Minibinder design against a Bacillaceae Uma2 family endonuclease

The target is a Uma2 family endonuclease from Bacillaceae, or possibly one domain of it. Its site combines a strand open to backbone pairing with an adjoining hydrophobic surface.

Target sequence: MFGSNLQVVFLFEDEQKGTKNVTVMPDLSIICDRTKLRQGRCYGAPDLVVEVLSPSTAHNDRLLKRHYYEKAGVREYWLVDYQHQVMEKYVWQSGTFQLEDVYDATNGAAASTTFPEVRFSVKEIFAFLTS

Starting binder, 71 residues: RKFKILGAKVVPENGKNGSRKYTIFYLLPPDFSSPPVYVILTFRVSEDEDEDEDEEEKEELLFRLLRALIR

Modelled complex:
């Protein structure tokens, strides 16, 4: 593999300088288009991204990453807060992320909108934390 | 369950700024009529002697999510 981490690279237009290169490293990515995967990098938006919150994560860095995923057109974005055992699912619609569902252990099952076959028990996902 | 693992790749621990690992799983939809998807997890191994409890919990969570994809 290449580099320290797999990087997702966005090339944004509309800067006064032309193209702006933004690099992020999502905690989990699902990518359908293999032509985006080159030399250990993903060029362009993954179809689904998961970011896991931690106590050490700076709030500003988190908001900046979400902004870039939204601007790049990532279809589905999950924000997972294991301290509060909450998962937020955002779906890209008309240029912006829309909060589609919020899951916790009381919701039973969570599901991906982009990949409906991806379903899981939220209680099971967080079970390692509560004992 | 509905997805199969076609392959996995683990980056060895040979970086200068501490060891970093990630795993790429190639998943194939059950009917084989769809192209495979790639699931990529990024982990960071602490290079300090201090254990980072947040990173261990994040790792376990990500593995549980991965297992949900392939079960």
């Amino acid at each position: 593999m290449f580099g320290s981490n797999l990087q997702v690279v966005f090339l944004f237009e509309d800067e006064q300088k032309g193209t702006k290169n933004v690099t992020v490293m999502p905690d989990l990515s699902i990518i359908c288009d293999r032509t985006k995967l080159r030399q250990g990098r993903c060029y362009g938006a993954p179809d689904l991204v998961v970011e896991v919150l931690s106590p050490s994560t700076a709030h500003n860095d988190r908001l900046l990453k979400r902004h870039y995923y939204e601007k790049a057109g990532v279809r589905e974005y999950w924000l997972v807060d294991y301290q509060h055992q909450v998962m937020e699912k955002y779906v890209w619609q008309s240029g912006t992320f829309q909060l589609e569902d919020v899951y916790d252990a009381t919701n039973g099952a969570a599901a991906s909108t982009t990949f409906p076959e991806v379903r899981f028990s939220v209680k099971e996902i967080f079970a390692f934390l509560t004992s | 369950r509905k997805f199969k693992i076609l392959g996995a790749k683990v980056v060895p621990e040979n970086g200068k700024n501490g060891s970093r690992k990630y795993t790429i799983f190639y998943l194939l939809p059950p009917d084989f009529s769809s192209p495979p998807v790639y699931v990529i997890l990024t982990f960071r191994v602490s290079e300090d002697e201090d254990e980072d409890e947040d990173e261990e919990e994040k790792e376990e969570l990500l593995f549980r999510l991965l297992r949900a994809l392939i079960r």

The binder's third strand pairs with target D27 through I31, while its helix lies across target L28, V52, F120, I125 and F128. All structures and binding effects here are computed, not measured, and may be mistaken. Each variant is compared with the reference, the best design so far. Changes are always in the binder, and the residues it touches are the target's.

The first variant combines V37L and R64L. V37, in the third strand, touches target I30 and C32, while helix residue R64 hydrogen-bonds to the E124 backbone and rests on I125 and F128. Predicted binding is weaker, and the binder has no reliable placement. The loss of arginine's hydrogen bond or a poorer fit at 37 could be responsible.

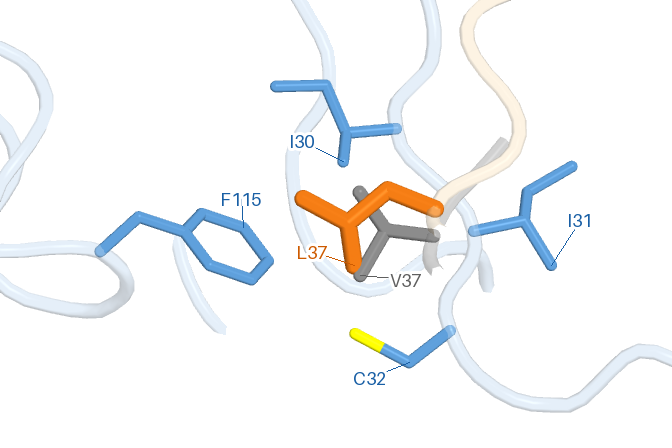
V37L near target I30, C32 and F115, with the old side chain gray, the new one orange and target residues blue. Each close-up shows one of several predicted models, with close polar atoms joined by dashes; the text follows the consensus of the predictions, so the two can differ.

F25W, P30L and T42Q come next. F25 in the second strand and P30 in a loop lack stable contacts, whereas third-strand T42 hydrogen-bonds to the backbones of target P26 and D27. Predicted affinity increases, and this becomes the reference. Q42 keeps the D27 pairing and reaches target L6, touching it and hydrogen-bonding to its backbone. W25 and L30 show no lasting contact, so glutamine's longer reach is a plausible, though unisolated, cause.

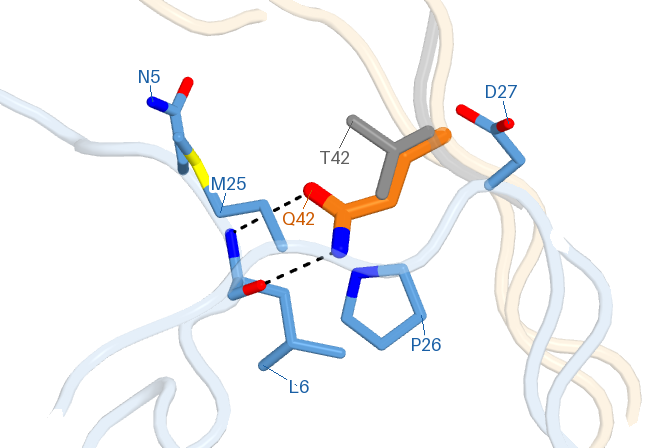
T42Q beside target L6, P26 and D27.

L41Y and Q42I alter strand neighbors: L41 touches target L28, and Q42 bonds to target L6 and D27. The pair is computed to be strongly unfavorable, with no dependable bound structure. Isoleucine cannot make glutamine's side-chain hydrogen bond, and tyrosine may crowd the paired strands.

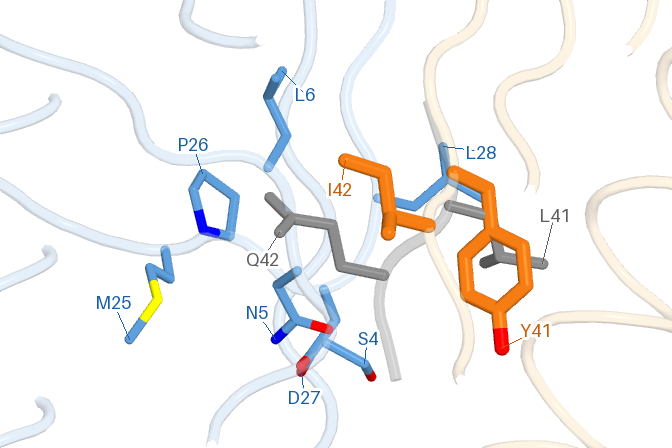
L41Y and Q42I with target L6, P26, D27 and L28.

On the helix, E57Y replaces a glutamate lying against target Y82, F128 and L129, and L61N replaces a leucine nestled among V52, V80, F126 and their neighbors. Predicted binding is much weaker, and the binder's position is uncertain. Burying a polar amide in that hydrophobic patch is probably costly, although tyrosine may contribute.

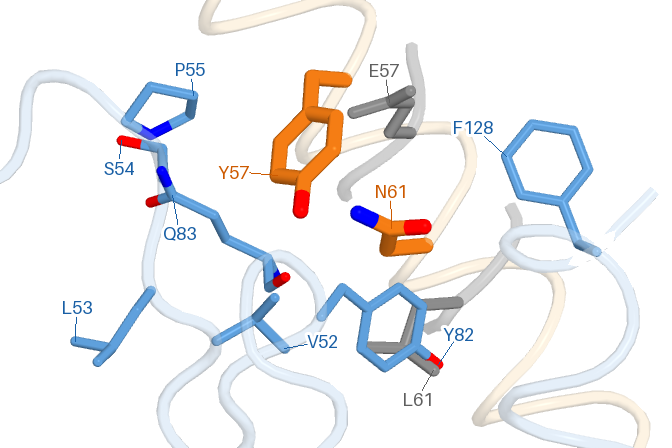
E57Y and L61N near target V52, Y82 and F128.

K21L and Y26F change second-strand residues that have no consistent target partner. Predicted affinity increases greatly, and both are carried forward. L21 now lies against target N5 and M25, while F26 still has no stable contact. The binder's first strand also gains contacts with target F2, G3 and S4. Leucine against methionine may help settle the sheet beside the target's N-terminal loop, though an indirect effect of F26 is possible.

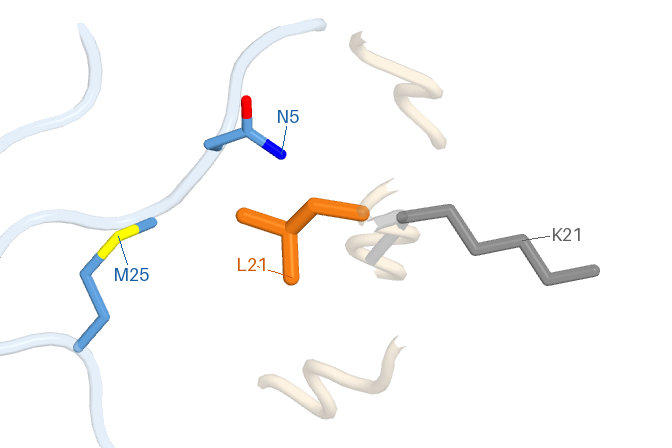
K21L with target N5 and M25, the old binder overlaid on the new pose.

Another variant pairs L30R with Q42M. In the current reference, L30 touches target F115 and V118, and Q42 hydrogen-bonds to the backbones of target L6 and P26. Predicted affinity decreases sharply, leaving no trustworthy pose. Arginine brings charge to a nonpolar patch and methionine lacks the amide, so either could explain the drop.

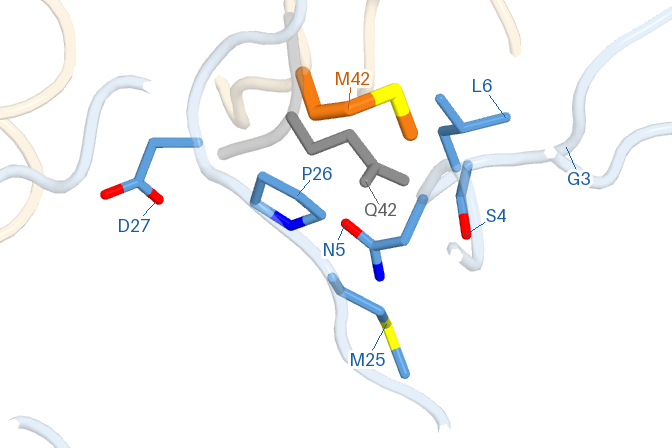
Q42M alongside target L6, P26 and D27.

Q42D and E57D shorten the glutamine that bonds to target L6 and P26 and the glutamate that touches Y82, F128 and L129. Together they are computed to be highly unfavorable. The complex is not reliably modelled, but aspartate at 42 may fall short of glutamine's partners and repel target D27.

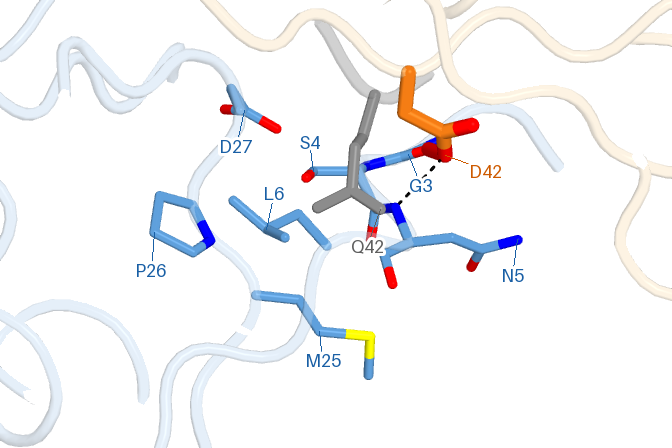
Q42D next to target L6, P26 and D27.

V39N and L41Y replace two third-strand side chains that rest on target L28. Predicted binding is far weaker, with no convincing placement. The surface around L28 probably prefers compact aliphatic partners to an amide or a large ring.

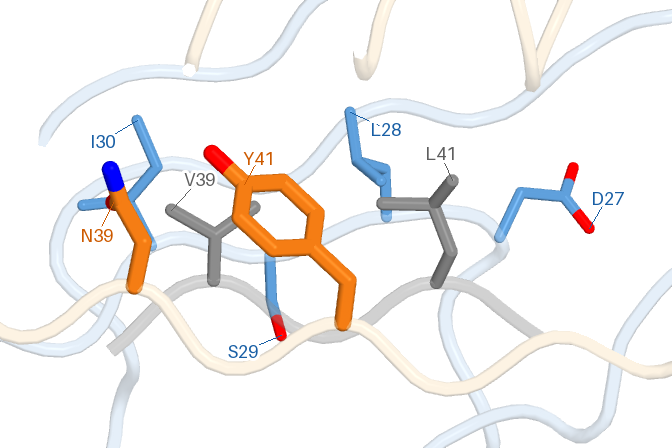
V39N and L41Y opposite target D27 through I30.

L6F changes a first-strand leucine touching target F2, and R64F changes the arginine that bonds to the E124 backbone. Predicted affinity decreases. F6 only grazes F2, and F64 touches E124, I125 and F128 without the hydrogen bond. Binder E57 loses F128 and L129, and L61 loses V52, suggesting that the added bulk disturbs the helix's seating.

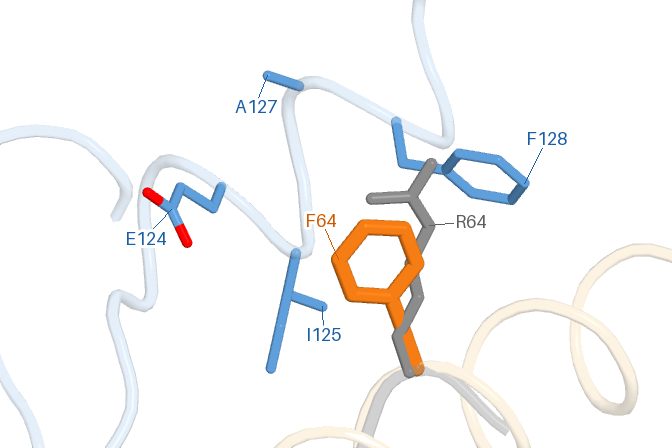
R64F against target E124, I125 and F128.

L21R, W25Y and K58E come together. L21 touches target N5 and M25. W25 by now contacts target F2, L6 and L37 and hydrogen-bonds to the S4 backbone, while helix residue K58 forms a salt bridge with D27. The combination is computed to be very unfavorable. R21 keeps leucine's partners, but Y25 loses L37 and the hydrogen bond, and E58 puts negative charge beside D27. Repulsion and the smaller ring may both matter.

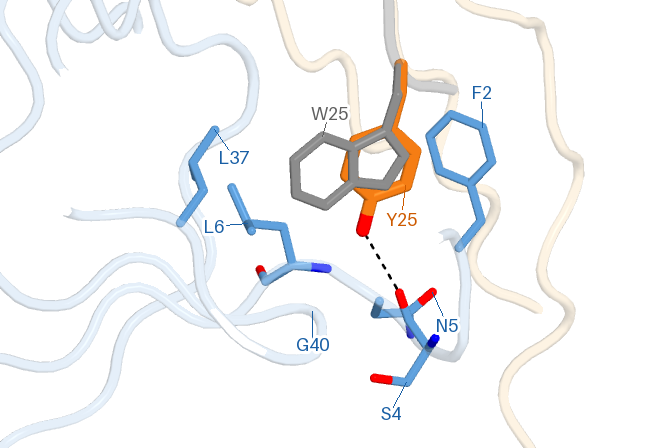
W25Y among target F2, S4, L6 and L37.

A8I and Q42Y replace a first-strand alanine in light contact with target F2 and G3 and the glutamine bonded to target L6 and P26. Predicted affinity decreases steeply, and the bound arrangement is unclear. Tyrosine probably cannot reproduce glutamine's hydrogen bonds, and isoleucine may crowd the target's N-terminal loop.

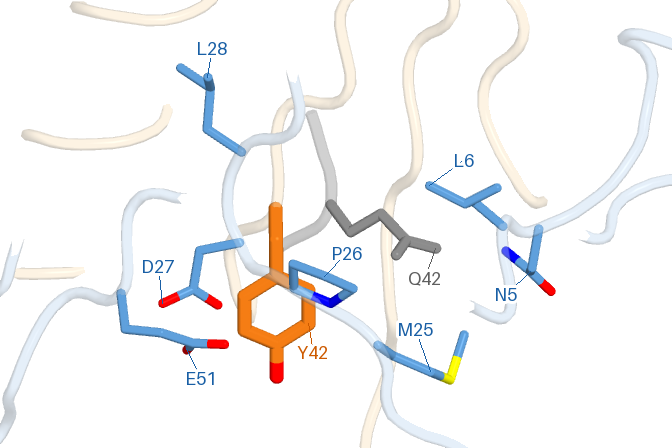
Q42Y near target L6, P26 and D27, the variant overlaid on the earlier design's pose.

G7M replaces a first-strand glycine that just brushes target F2, while K58L replaces the lysine contacting D27 and V52. Predicted binding is essentially unchanged, so the reference stays. M7 reaches F2, G3 and S4, and L58 keeps V52 without the salt bridge. The new packing may offset the lost charge pair, or that pair may contribute little.

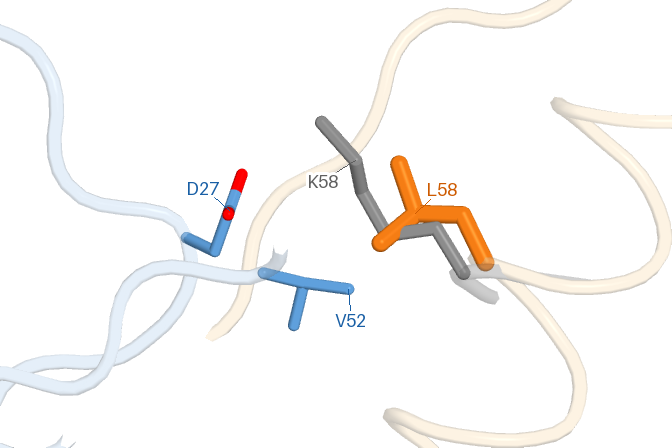
K58L beside target D27 and V52.

V11A changes a first-strand valine that grazes target N5, and S34R changes a loop serine with no regular partner. Predicted binding is stronger, and both changes enter the reference. A11 still only skims N5, whereas binder R34 forms a salt bridge with target E117, and binder V39 gains contact with target I30. The new charge pair is a likely contributor, although neither change is tested alone.

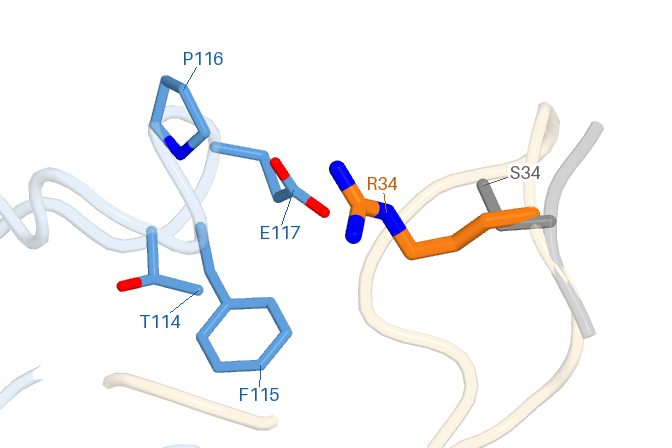
S34R by the target loop from T114 to E117.

D31E, E60F and L62V follow. Loop residue D31 lies against the similarly charged target E117. On the helix, E60 touches target F128, and L62 rests on D27, L28 and V52. The set is computed to be strongly unfavorable, with no credible pose. Valine may leave a gap beneath the helix, but the other changes could share the blame.

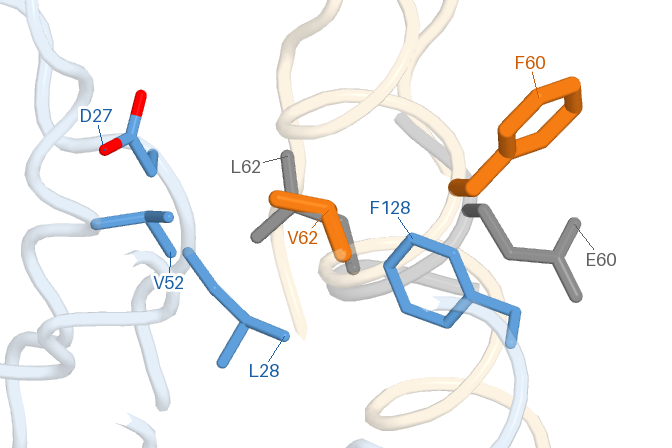
L62V and E60F with target D27, L28, V52 and F128.

In the first strand, L6F and A11V replace the leucine on target F2 and the alanine close to N5. Predicted binding is weaker. F6 keeps F2 and V11 meets N5 more fully, while binder Y38 loses its hydrogen bond to target R34 and V39 loses I30. The local contacts do not explain the decline, but the larger side chains may shift the sheet.

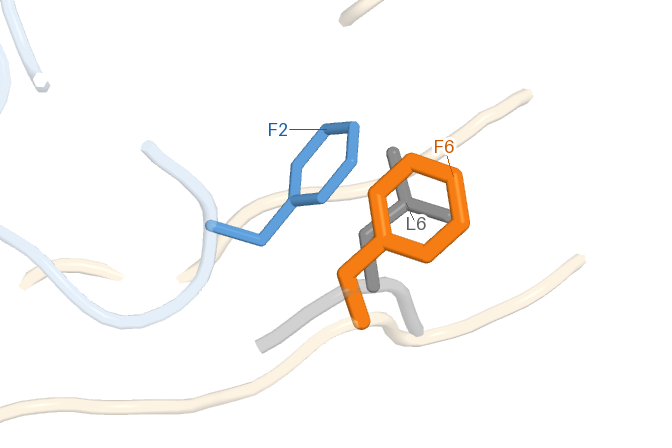
L6F against target F2.

D31E is next paired with L65F. D31 sits beside target E117, and helix residue L65 touches F120 and I125. Predicted affinity is about the same, and the reference is retained. E31 moves to target F115, and F65 reaches L28, V50 and M87, keeping F120 but not I125. Binder R34 loses its salt bridge with E117, which may cancel any benefit from the wider packing.

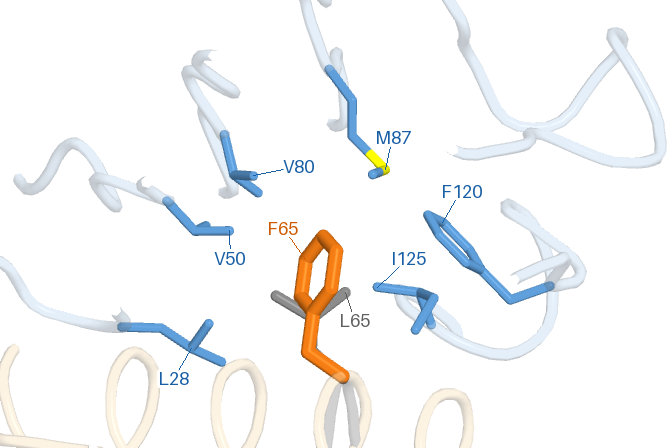
L65F among target L28, V50, M87 and F120.

I40D replaces a third-strand isoleucine that touches target L6 and I31 and pairs with the S29 backbone, while E60R replaces the glutamate on F128. Predicted binding is much weaker, and no reliable complex emerges. A carboxylate between two hydrophobic side chains is probably costly, though arginine's part is unknown.

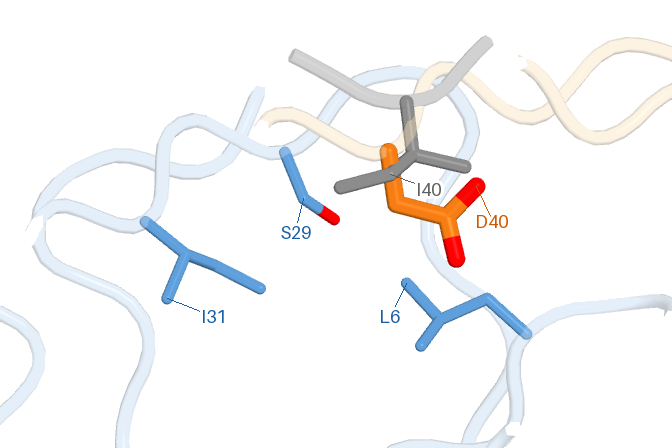
I40D with target L6, S29 and I31, the variant overlaid on the earlier design's pose.

The best design overall carries V11A, K21L, F25W, Y26F, P30L, S34R and T42Q. Its predicted binding is far stronger than the starting binder's, and its interface is modelled with confidence.

Final binder: RKFKILGAKVAPENGKNGSRLYTIWFLLPLDFSRPPVYVILQFRVSEDEDEDEDEEEKEELLFRLLRALIR

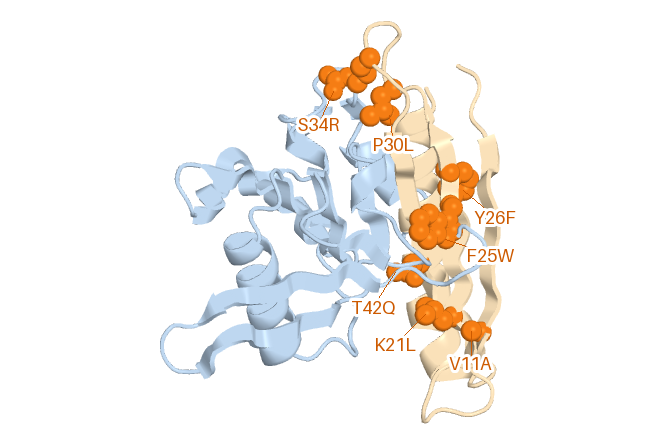
The final complex, with the target pale blue, the binder pale orange and the side chains that differ from the start as orange spheres.

The predictions favor a binder strand paired with target D27 through I31, carrying aliphatic side chains at 37, 39, 40 and 41 and a glutamine at 42 that reaches the backbones of target L6 and P26. On the helix, they favor leucines at 61 and 62, leucine or phenylalanine at 65, and arginine at 64 for the target E124 backbone. Around this core, binder L21 and W25 meet the target's N-terminal loop, L30 covers target F115 and V118, and binder R34 pairs with target E117.

The predictions argue against polar or charged residues at binder positions 30, 39, 40 and 61, a large ring at 41, negative charge near target D27, and replacing Q42. Because every variant combines changes, these preferences for single positions remain inferences.